# A nanobody against a staphylococcal exotoxin

The target is an exotoxin from Staphylococcus: MFGFVSNPSLQVKKVDAKNGFSINELFFIQKEEVSLKELDFKIRKLLIEKYRLYKGTSDKGRIVINMKDEKKHEIDLSEKLSFERMFDVMDSKQIKNIEVNLN

The starting nanobody, numbered sequentially along its chain, is: DVQLVESGGGLVQPGGSLRLSCAYSGSGFRLIFMDWYRQAPGKERELVAGINVRLPNYADSTNYADSVKGRFTISRDSAKNTVYLQMNSLKPEDTAVYYCNAFATRGGGYYDYWGQGTQVTVSS

The two are predicted to dock like this:
Amino acid sequence: MFGFVSNPSLQVKKVDAKNGFSINELFFIQKEEVSLKELDFKIRKLLIEKYRLYKGTSDKGRIVINMKDEKKHEIDLSEKLSFERMFDVMDSKQIKNIEVNLN
Amino acid sequence: DVQLVESGGGLVQPGGSLRLSCAYSGSGFRLIFMDWYRQAPGKERELVAGINVRLPNYADSTNYADSVKGRFTISRDSAKNTVYLQMNSLKPEDTAVYYCNAFATRGGGYYDYWGQGTQVTVSS
Repeated sequence: MFGFVSNPSLQVKKVDAKNGFSINELFFIQKEEVSLKELDFKIRKLLIEKYRLYKGTSDKGRIVINMKDEKKHEIDLSEKLSFERMFDVMDSKQIKNIEVNLN
Repeated sequence: DVQLVESGGGLVQPGGSLRLSCAYSGSGFRLIFMDWYRQAPGKERELVAGINVRLPNYADSTNYADSVKGRFTISRDSAKNTVYLQMNSLKPEDTAVYYCNAFATRGGGYYDYWGQGTQVTVSS
């Protein structure tokens, strides 16, 4: 809980006839400058280990990183992050929130 | 590969108890979740209870279907490589084949592994 630079809200939403949910939590970032590679890795790891991403037939979804200046970084969970996008960096304090849609 | 062996199923009267066990073995994998599913005749397989073996101290490391909350308890003995489902206050609607499931990472991929199932019958 301590030793972080930024803690944007992370909303994880899954639409499902029986087992849908929408959960909000804080996502702690320990660096002022953070790469898209690091965010992709850490968010996917959370989604896999906590929200059951890729279990069974669960292989679709999107991460949307919303910036305070209204720019967005979108990651398709059915694909690996492309090599050229891995080195995109951003100021972690300029992240407004993170939205994840699972299905 | 991961091998899962369920045991502990059987015939029990309503209100009774059973303890299911799932012994897991194998190498070259790292477990993330261990779950119990069940399937009654003519119905879809449903999650009954799950335990997060990667993050055991995290809040909500266990979860339960609403129909079993307060009656069933999932637990793990990592020293014995075994996951348990303690089933109390059993009802006829709990009658089903119960399956152990492991969700694991191996070689950068993610995989579900299933046991053969154990029959639980609660006679009315």

All structures and binding effects described here are predicted by computation rather than measured in a laboratory.

## Step 1: Position 103

Replacing the binder's phenylalanine 103 with tyrosine, in CDR3, is predicted to be beneficial, and this variant becomes the baseline. The phenylalanine rests against target Tyr54 and Lys55; the tyrosine keeps only Lys55.

Elsewhere, binder Tyr110 gains packing and a hydrogen bond with target Glu49. Binder Arg54 stops packing on Glu49 and approaches the like-charged target Lys45, while binder Tyr37 loses its packing on target Lys55 and binder Asp112 its hydrogen bond to the target's Gly56 backbone. The benefit may come from this rearrangement, though the mixed changes leave the cause uncertain.

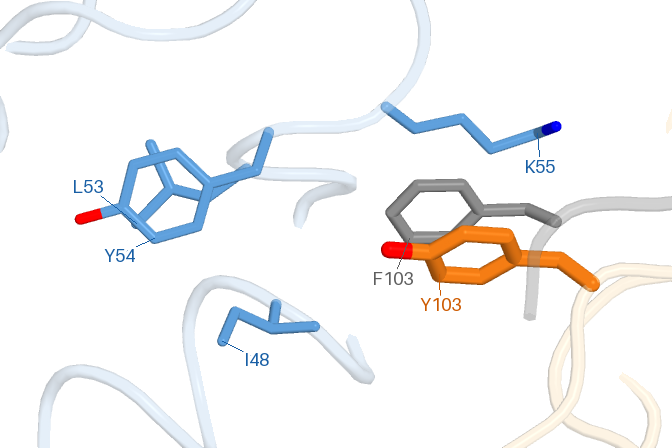
Phenylalanine 103 (gray) to tyrosine (orange), with target Ile48, Leu53, Tyr54 and Lys55 in blue. Throughout, dashed lines are the polar contacts of just the one model drawn; a bond that most other predictions lack is treated as absent in the text.

## Step 2: Positions 33 and 110

Changing phenylalanine 33 to asparagine and tyrosine 110 to phenylalanine ranks far lower, and the baseline stands. The variant has no reliable bound pose. In the baseline, Phe33 of CDR1 lies against target Glu49, Arg52 and Lys55, while Tyr110 of CDR3 touches Ile48 and hydrogen-bonds to Glu49. One replacement removes a broad ring and the other a hydroxyl; either could be responsible.

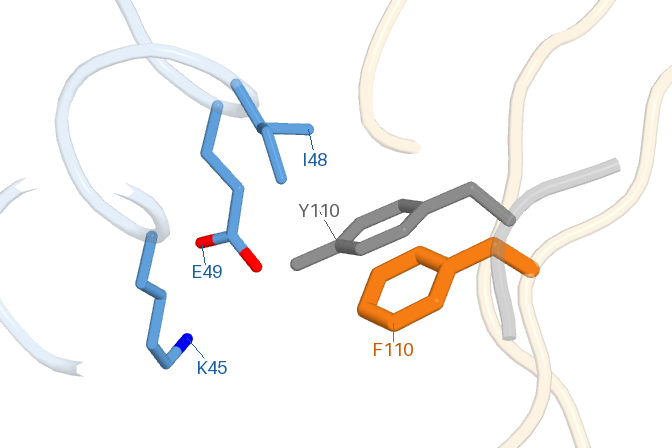
Tyrosine 110 to phenylalanine, overlaid on the baseline pose near target Lys45, Ile48 and Glu49.

## Step 3: Positions 50 and 103

Glycine 50 to serine, together with tyrosine 103 to arginine, is predicted to be strongly deleterious. Neither is kept, and the binder's placement becomes uncertain. Gly50 in CDR2 only grazes target Arg52, and a serine might crowd that spot. Arginine would put a positive charge where the tyrosine ring meets target Lys55, itself positive.

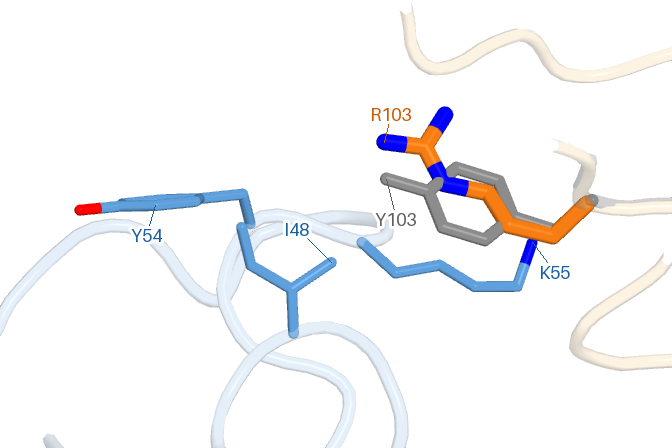
Tyrosine 103 to arginine, overlaid on the baseline pose near target Ile48, Tyr54 and Lys55.

## Step 4: Positions 33 and 35

With phenylalanine 33 changed to isoleucine and aspartate 35 to alanine, the design ranks much lower and is dropped. No dependable pose emerges. Asp35 in CDR1 forms salt bridges with target Arg52 and Lys55, which alanine cannot do. Isoleucine also lacks the flat face that Phe33 offers those side chains, so the loss cannot be assigned to one replacement.

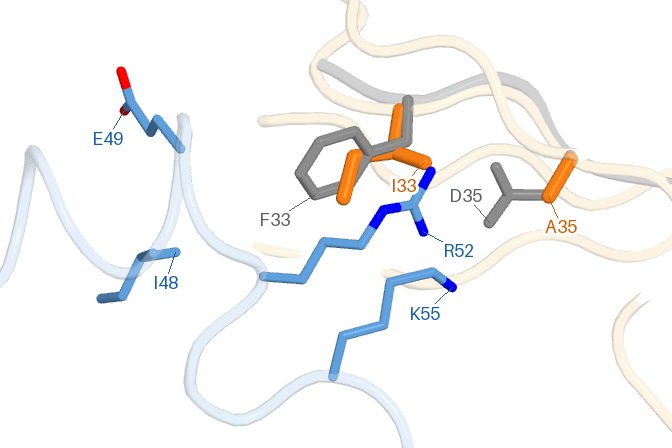
Phenylalanine 33 to isoleucine and aspartate 35 to alanine, overlaid on the baseline pose near target Ile48, Glu49, Arg52 and Lys55.

## Step 5: Position 35

Aspartate 35 to glutamate ranks far below the baseline and is discarded. The model no longer settles on a complex, although the negative charge is preserved. Glutamate is longer by one methylene group, which suggests that pairing with target Arg52 and Lys55 depends on reach as well as charge.

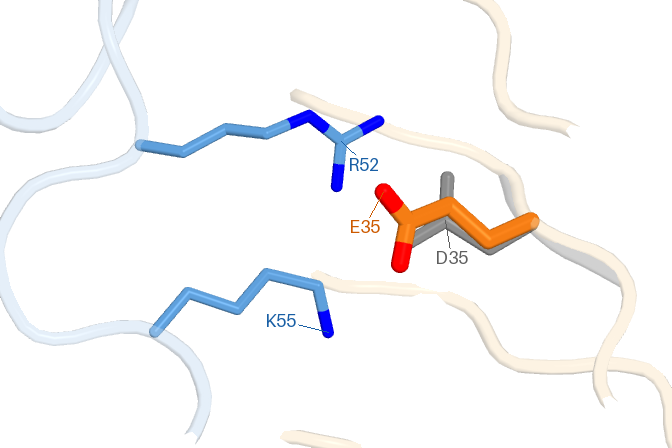
Aspartate 35 to glutamate, overlaid on the baseline pose near target Arg52 and Lys55.

## Step 6: Positions 33 and 35

Combining phenylalanine 33 to tyrosine with aspartate 35 to glutamine is predicted to be highly deleterious, so the baseline stays. The pose is again unresolved. Glutamine is both longer than aspartate and uncharged, and cannot form salt bridges with target Arg52 and Lys55. That might suffice to explain the result, leaving the effect of the added hydroxyl at 33 unknown.

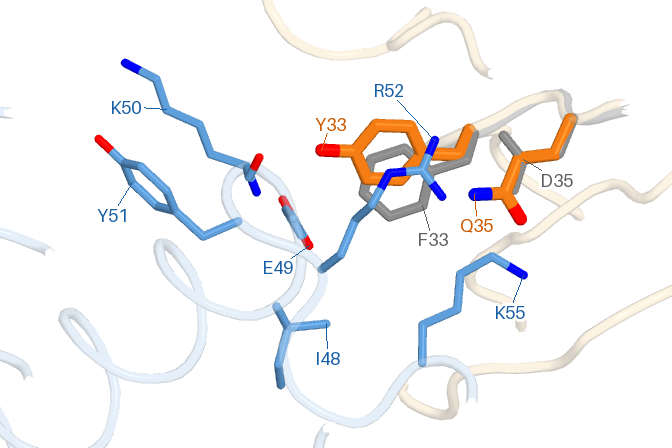
Phenylalanine 33 to tyrosine and aspartate 35 to glutamine, overlaid on the baseline pose near target Ile48 through Arg52 and Lys55.

## Step 7: Position 110

Tyrosine 110 to glutamate ranks much lower and is not retained. No trustworthy pose is found. The replacement removes the ring lying against target Ile48 and Glu49, and exchanges a hydrogen-bond donor for a carboxylate that would probably repel Glu49.

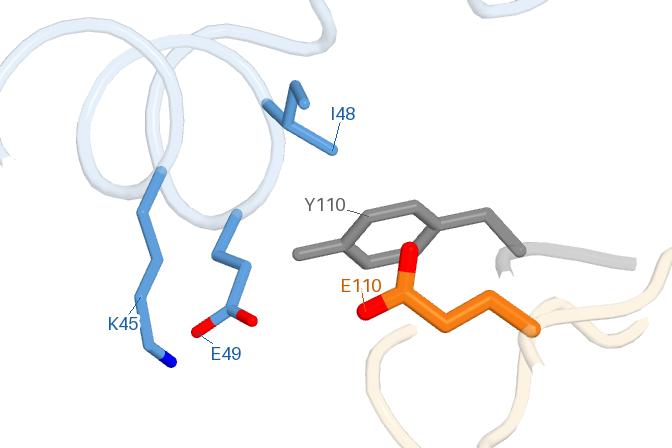
Tyrosine 110 to glutamate, overlaid on the baseline pose near target Lys45, Ile48 and Glu49.

## Step 8: Positions 33 and 110

A large deleterious effect is predicted for phenylalanine 33 to leucine with tyrosine 110 to leucine, and both are set aside. The binder has no well-defined placement. Leucine keeps these positions hydrophobic, but it is shorter than either ring and cannot hydrogen-bond to target Glu49 through its side chain. Hydrophobicity alone appears insufficient in at least one of the two places.

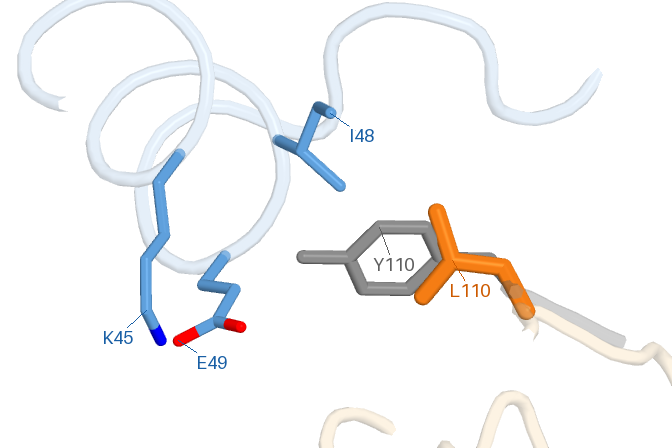
Tyrosine 110 to leucine, overlaid on the baseline pose near target Lys45, Ile48 and Glu49.

## Step 9: Position 110

Changing tyrosine 110 to lysine ranks far lower, leaving the baseline in place. Lysine could in principle pair with target Glu49, yet no convincing complex results. Since both charges fare poorly here, the missing feature is probably the rigid ring, which covers target Ile48 while positioning the hydroxyl.

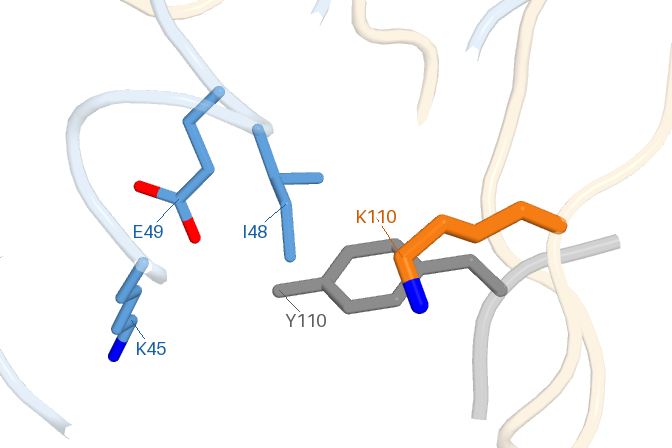
Tyrosine 110 to lysine, with target Lys45, Ile48 and Glu49.

## Step 10: Positions 31 and 55

Leucine 31 to valine, paired with leucine 55 to tyrosine, ranks higher, and both enter the baseline. Position 31 in CDR1 makes no lasting target contact before or after. Leu55 in CDR2 makes none either, but Tyr55 packs against target Glu49 and Lys50, whose aliphatic stems suit an aromatic face. Binder Arg54 also loses its close approach to target Lys45. The new packing is a plausible cause, though the two replacements are not tested separately.

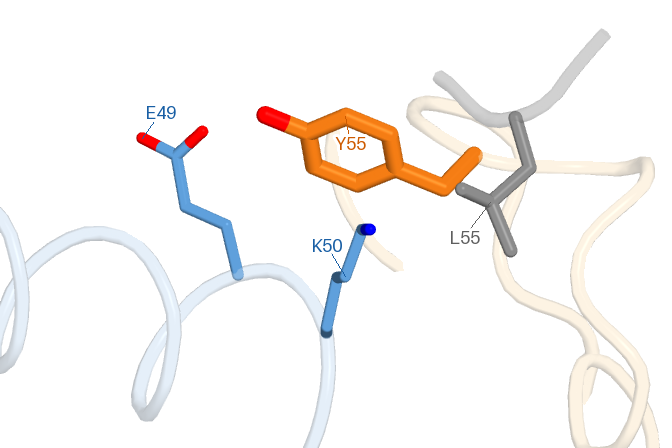
Leucine 55 to tyrosine, with target Glu49 and Lys50.

## Step 11: Position 55

Taking the binder's tyrosine 55 to glycine is predicted to be strongly deleterious, so the tyrosine stays. Contact from this position to target Glu49 and Lys50 disappears. This supports a role for the ring in the current baseline, although glycine may also make the loop more flexible.

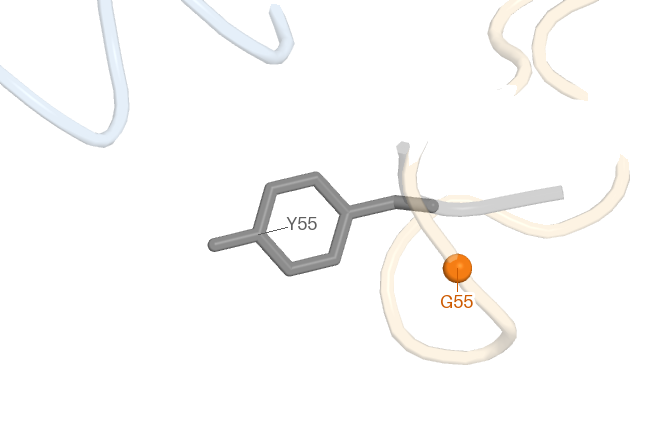
Tyrosine 55 to glycine, with the earlier binder overlaid on the new pose and no target residue near enough to draw.

## Step 12: Positions 33 and 35

The variant with phenylalanine 33 to asparagine and aspartate 35 to methionine ranks far lower and is abandoned. Its pose cannot be established. It gives up the ring that now rests on target Glu49 and Arg52, along with the charge that pairs with Arg52 and Lys55. Either loss could matter.

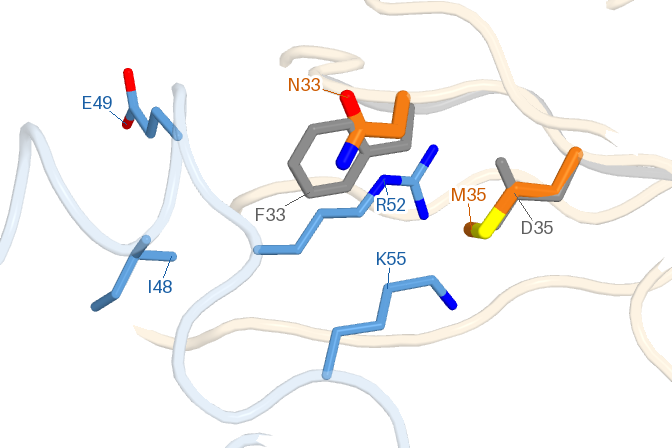
Phenylalanine 33 to asparagine and aspartate 35 to methionine, overlaid on the baseline pose near target Ile48, Glu49, Arg52 and Lys55.

## Step 13: Position 110

Tyrosine 110 to isoleucine is predicted to be highly deleterious and is not adopted. The predicted placement is unreliable. Isoleucine might seem a natural partner for target Ile48, but it has neither tyrosine's reach nor its hydroxyl for Glu49. The site apparently needs more than a nonpolar side chain.

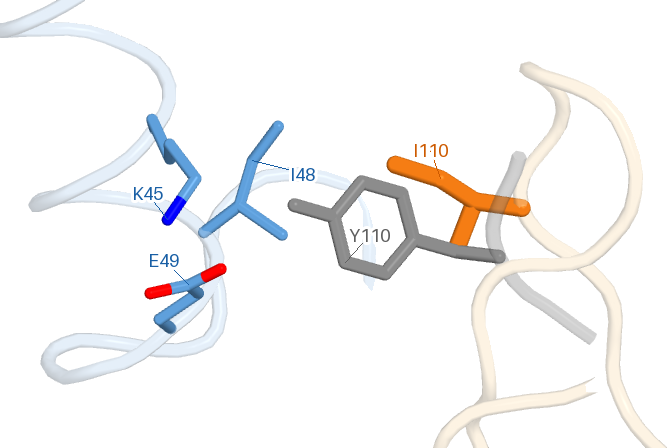
Tyrosine 110 to isoleucine, with target Lys45, Ile48 and Glu49.

## Step 14: Positions 55 and 103

Replacing the binder's tyrosine 55 with lysine and tyrosine 103 with asparagine ranks much lower; the baseline is unchanged. No clear binding mode remains. The variant lacks both the ring against target Glu49 and Lys50 and the ring against target Lys55. The new lysine might attract Glu49, but could equally repel Lys50.

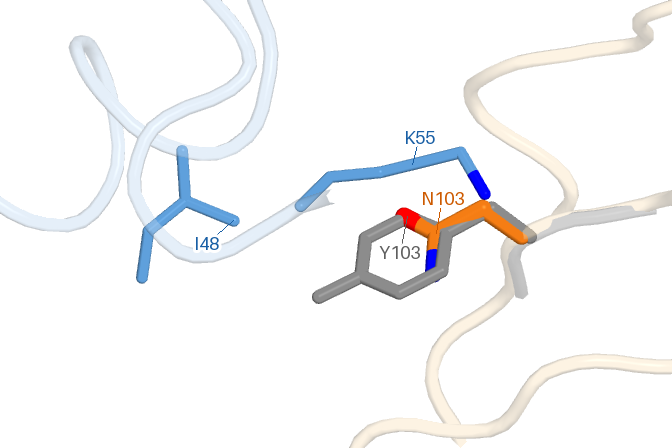
Tyrosine 103 to asparagine, overlaid on the baseline pose near target Ile48 and Lys55.

## Step 15: Positions 33 and 103

Phenylalanine 33 to tryptophan, with tyrosine 103 to threonine, ranks far lower and is not carried forward. Trp33 still packs on target Arg52, but trades packing on Glu49 for a hydrogen bond to its backbone. Thr103 likewise hydrogen-bonds to target Lys55 instead of packing on it. Binder Tyr55 makes a similar exchange at Glu49, and binder Tyr58 gains hydrogen bonds to target Glu25 and Tyr51. The added bonds seem not to repay the lost packing, perhaps because exposed polar groups already bond well with water.

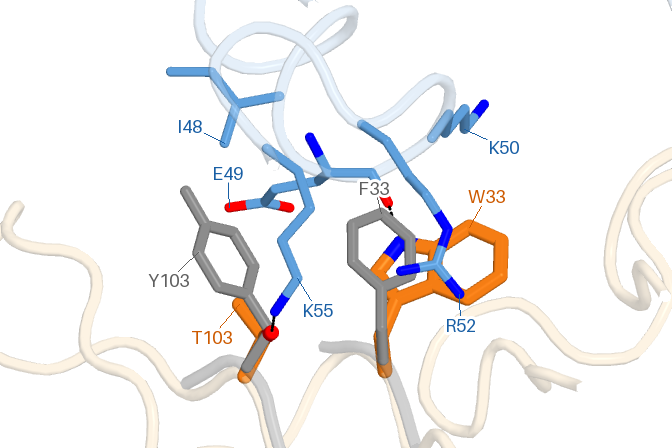
Phenylalanine 33 to tryptophan and tyrosine 103 to threonine, with target Ile48, Glu49, Lys50, Arg52 and Lys55.

## Step 16: Position 51

The binder's isoleucine 51 to phenylalanine, in CDR2, is predicted to be beneficial and joins the baseline. Both side chains only brush target Arg52, so the contacts do not explain the gain.

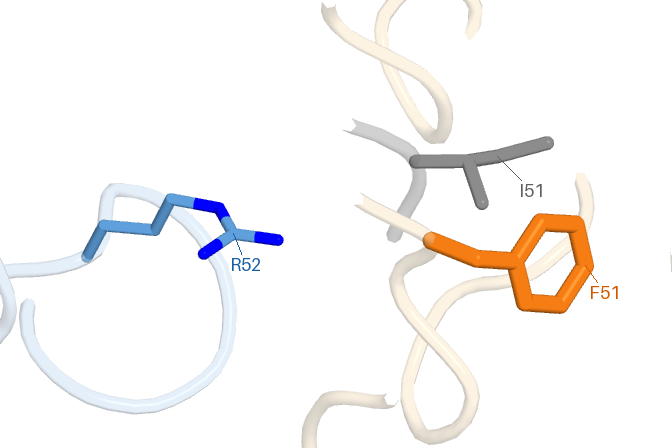
Isoleucine 51 to phenylalanine, with target Arg52.

## What the target favors

The highest-ranking design carries Val31, Phe51, Tyr55 and Tyr103: DVQLVESGGGLVQPGGSLRLSCAYSGSGFRVIFMDWYRQAPGKERELVAGFNVRYPNYADSTNYADSVKGRFTISRDSAKNTVYLQMNSLKPEDTAVYYCNAYATRGGGYYDYWGQGTQVTVSS

It ranks far higher than the starting nanobody, and its interface is predicted with moderate confidence.

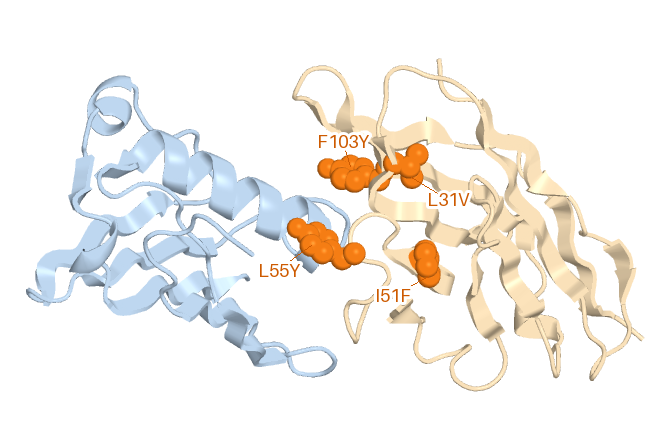
The final complex, with the target pale blue, the binder pale orange and the side chains that differ from the start as orange spheres.

The modelled interface centers on the target's helix from Lys45 to Tyr51 and the following loop, which bears Arg52 and Lys55. Target Glu49 is the hub, contacted by binder Arg30, Ile32, Phe33, Asn52, Arg54, Tyr55 and Tyr110. Target Lys55 meets binder Phe33, Tyr37, Asn101, Tyr103 and Asp112. Binder Tyr58 and Asp66 extend the interface to target Ile23 and Lys18, respectively.

The predictions favor aromatic rings laid against these long, charged side chains, supported by well-placed polar groups. Replacements made singly support tyrosine at binder position 110 for target Ile48 and Glu49, tyrosine at 55 for Glu49 and Lys50, tyrosine at 103 for Lys55, and the short aspartate at 35 for Arg52. Phenylalanine is favored at 51, for reasons that remain unclear. It also seems worth keeping at 33, although that position is only ever changed alongside another.

The predictions argue against lengthening or neutralizing Asp35, putting charged or aliphatic side chains at 110, stripping the ring from 55, and trading aromatic packing for extra hydrogen bonds.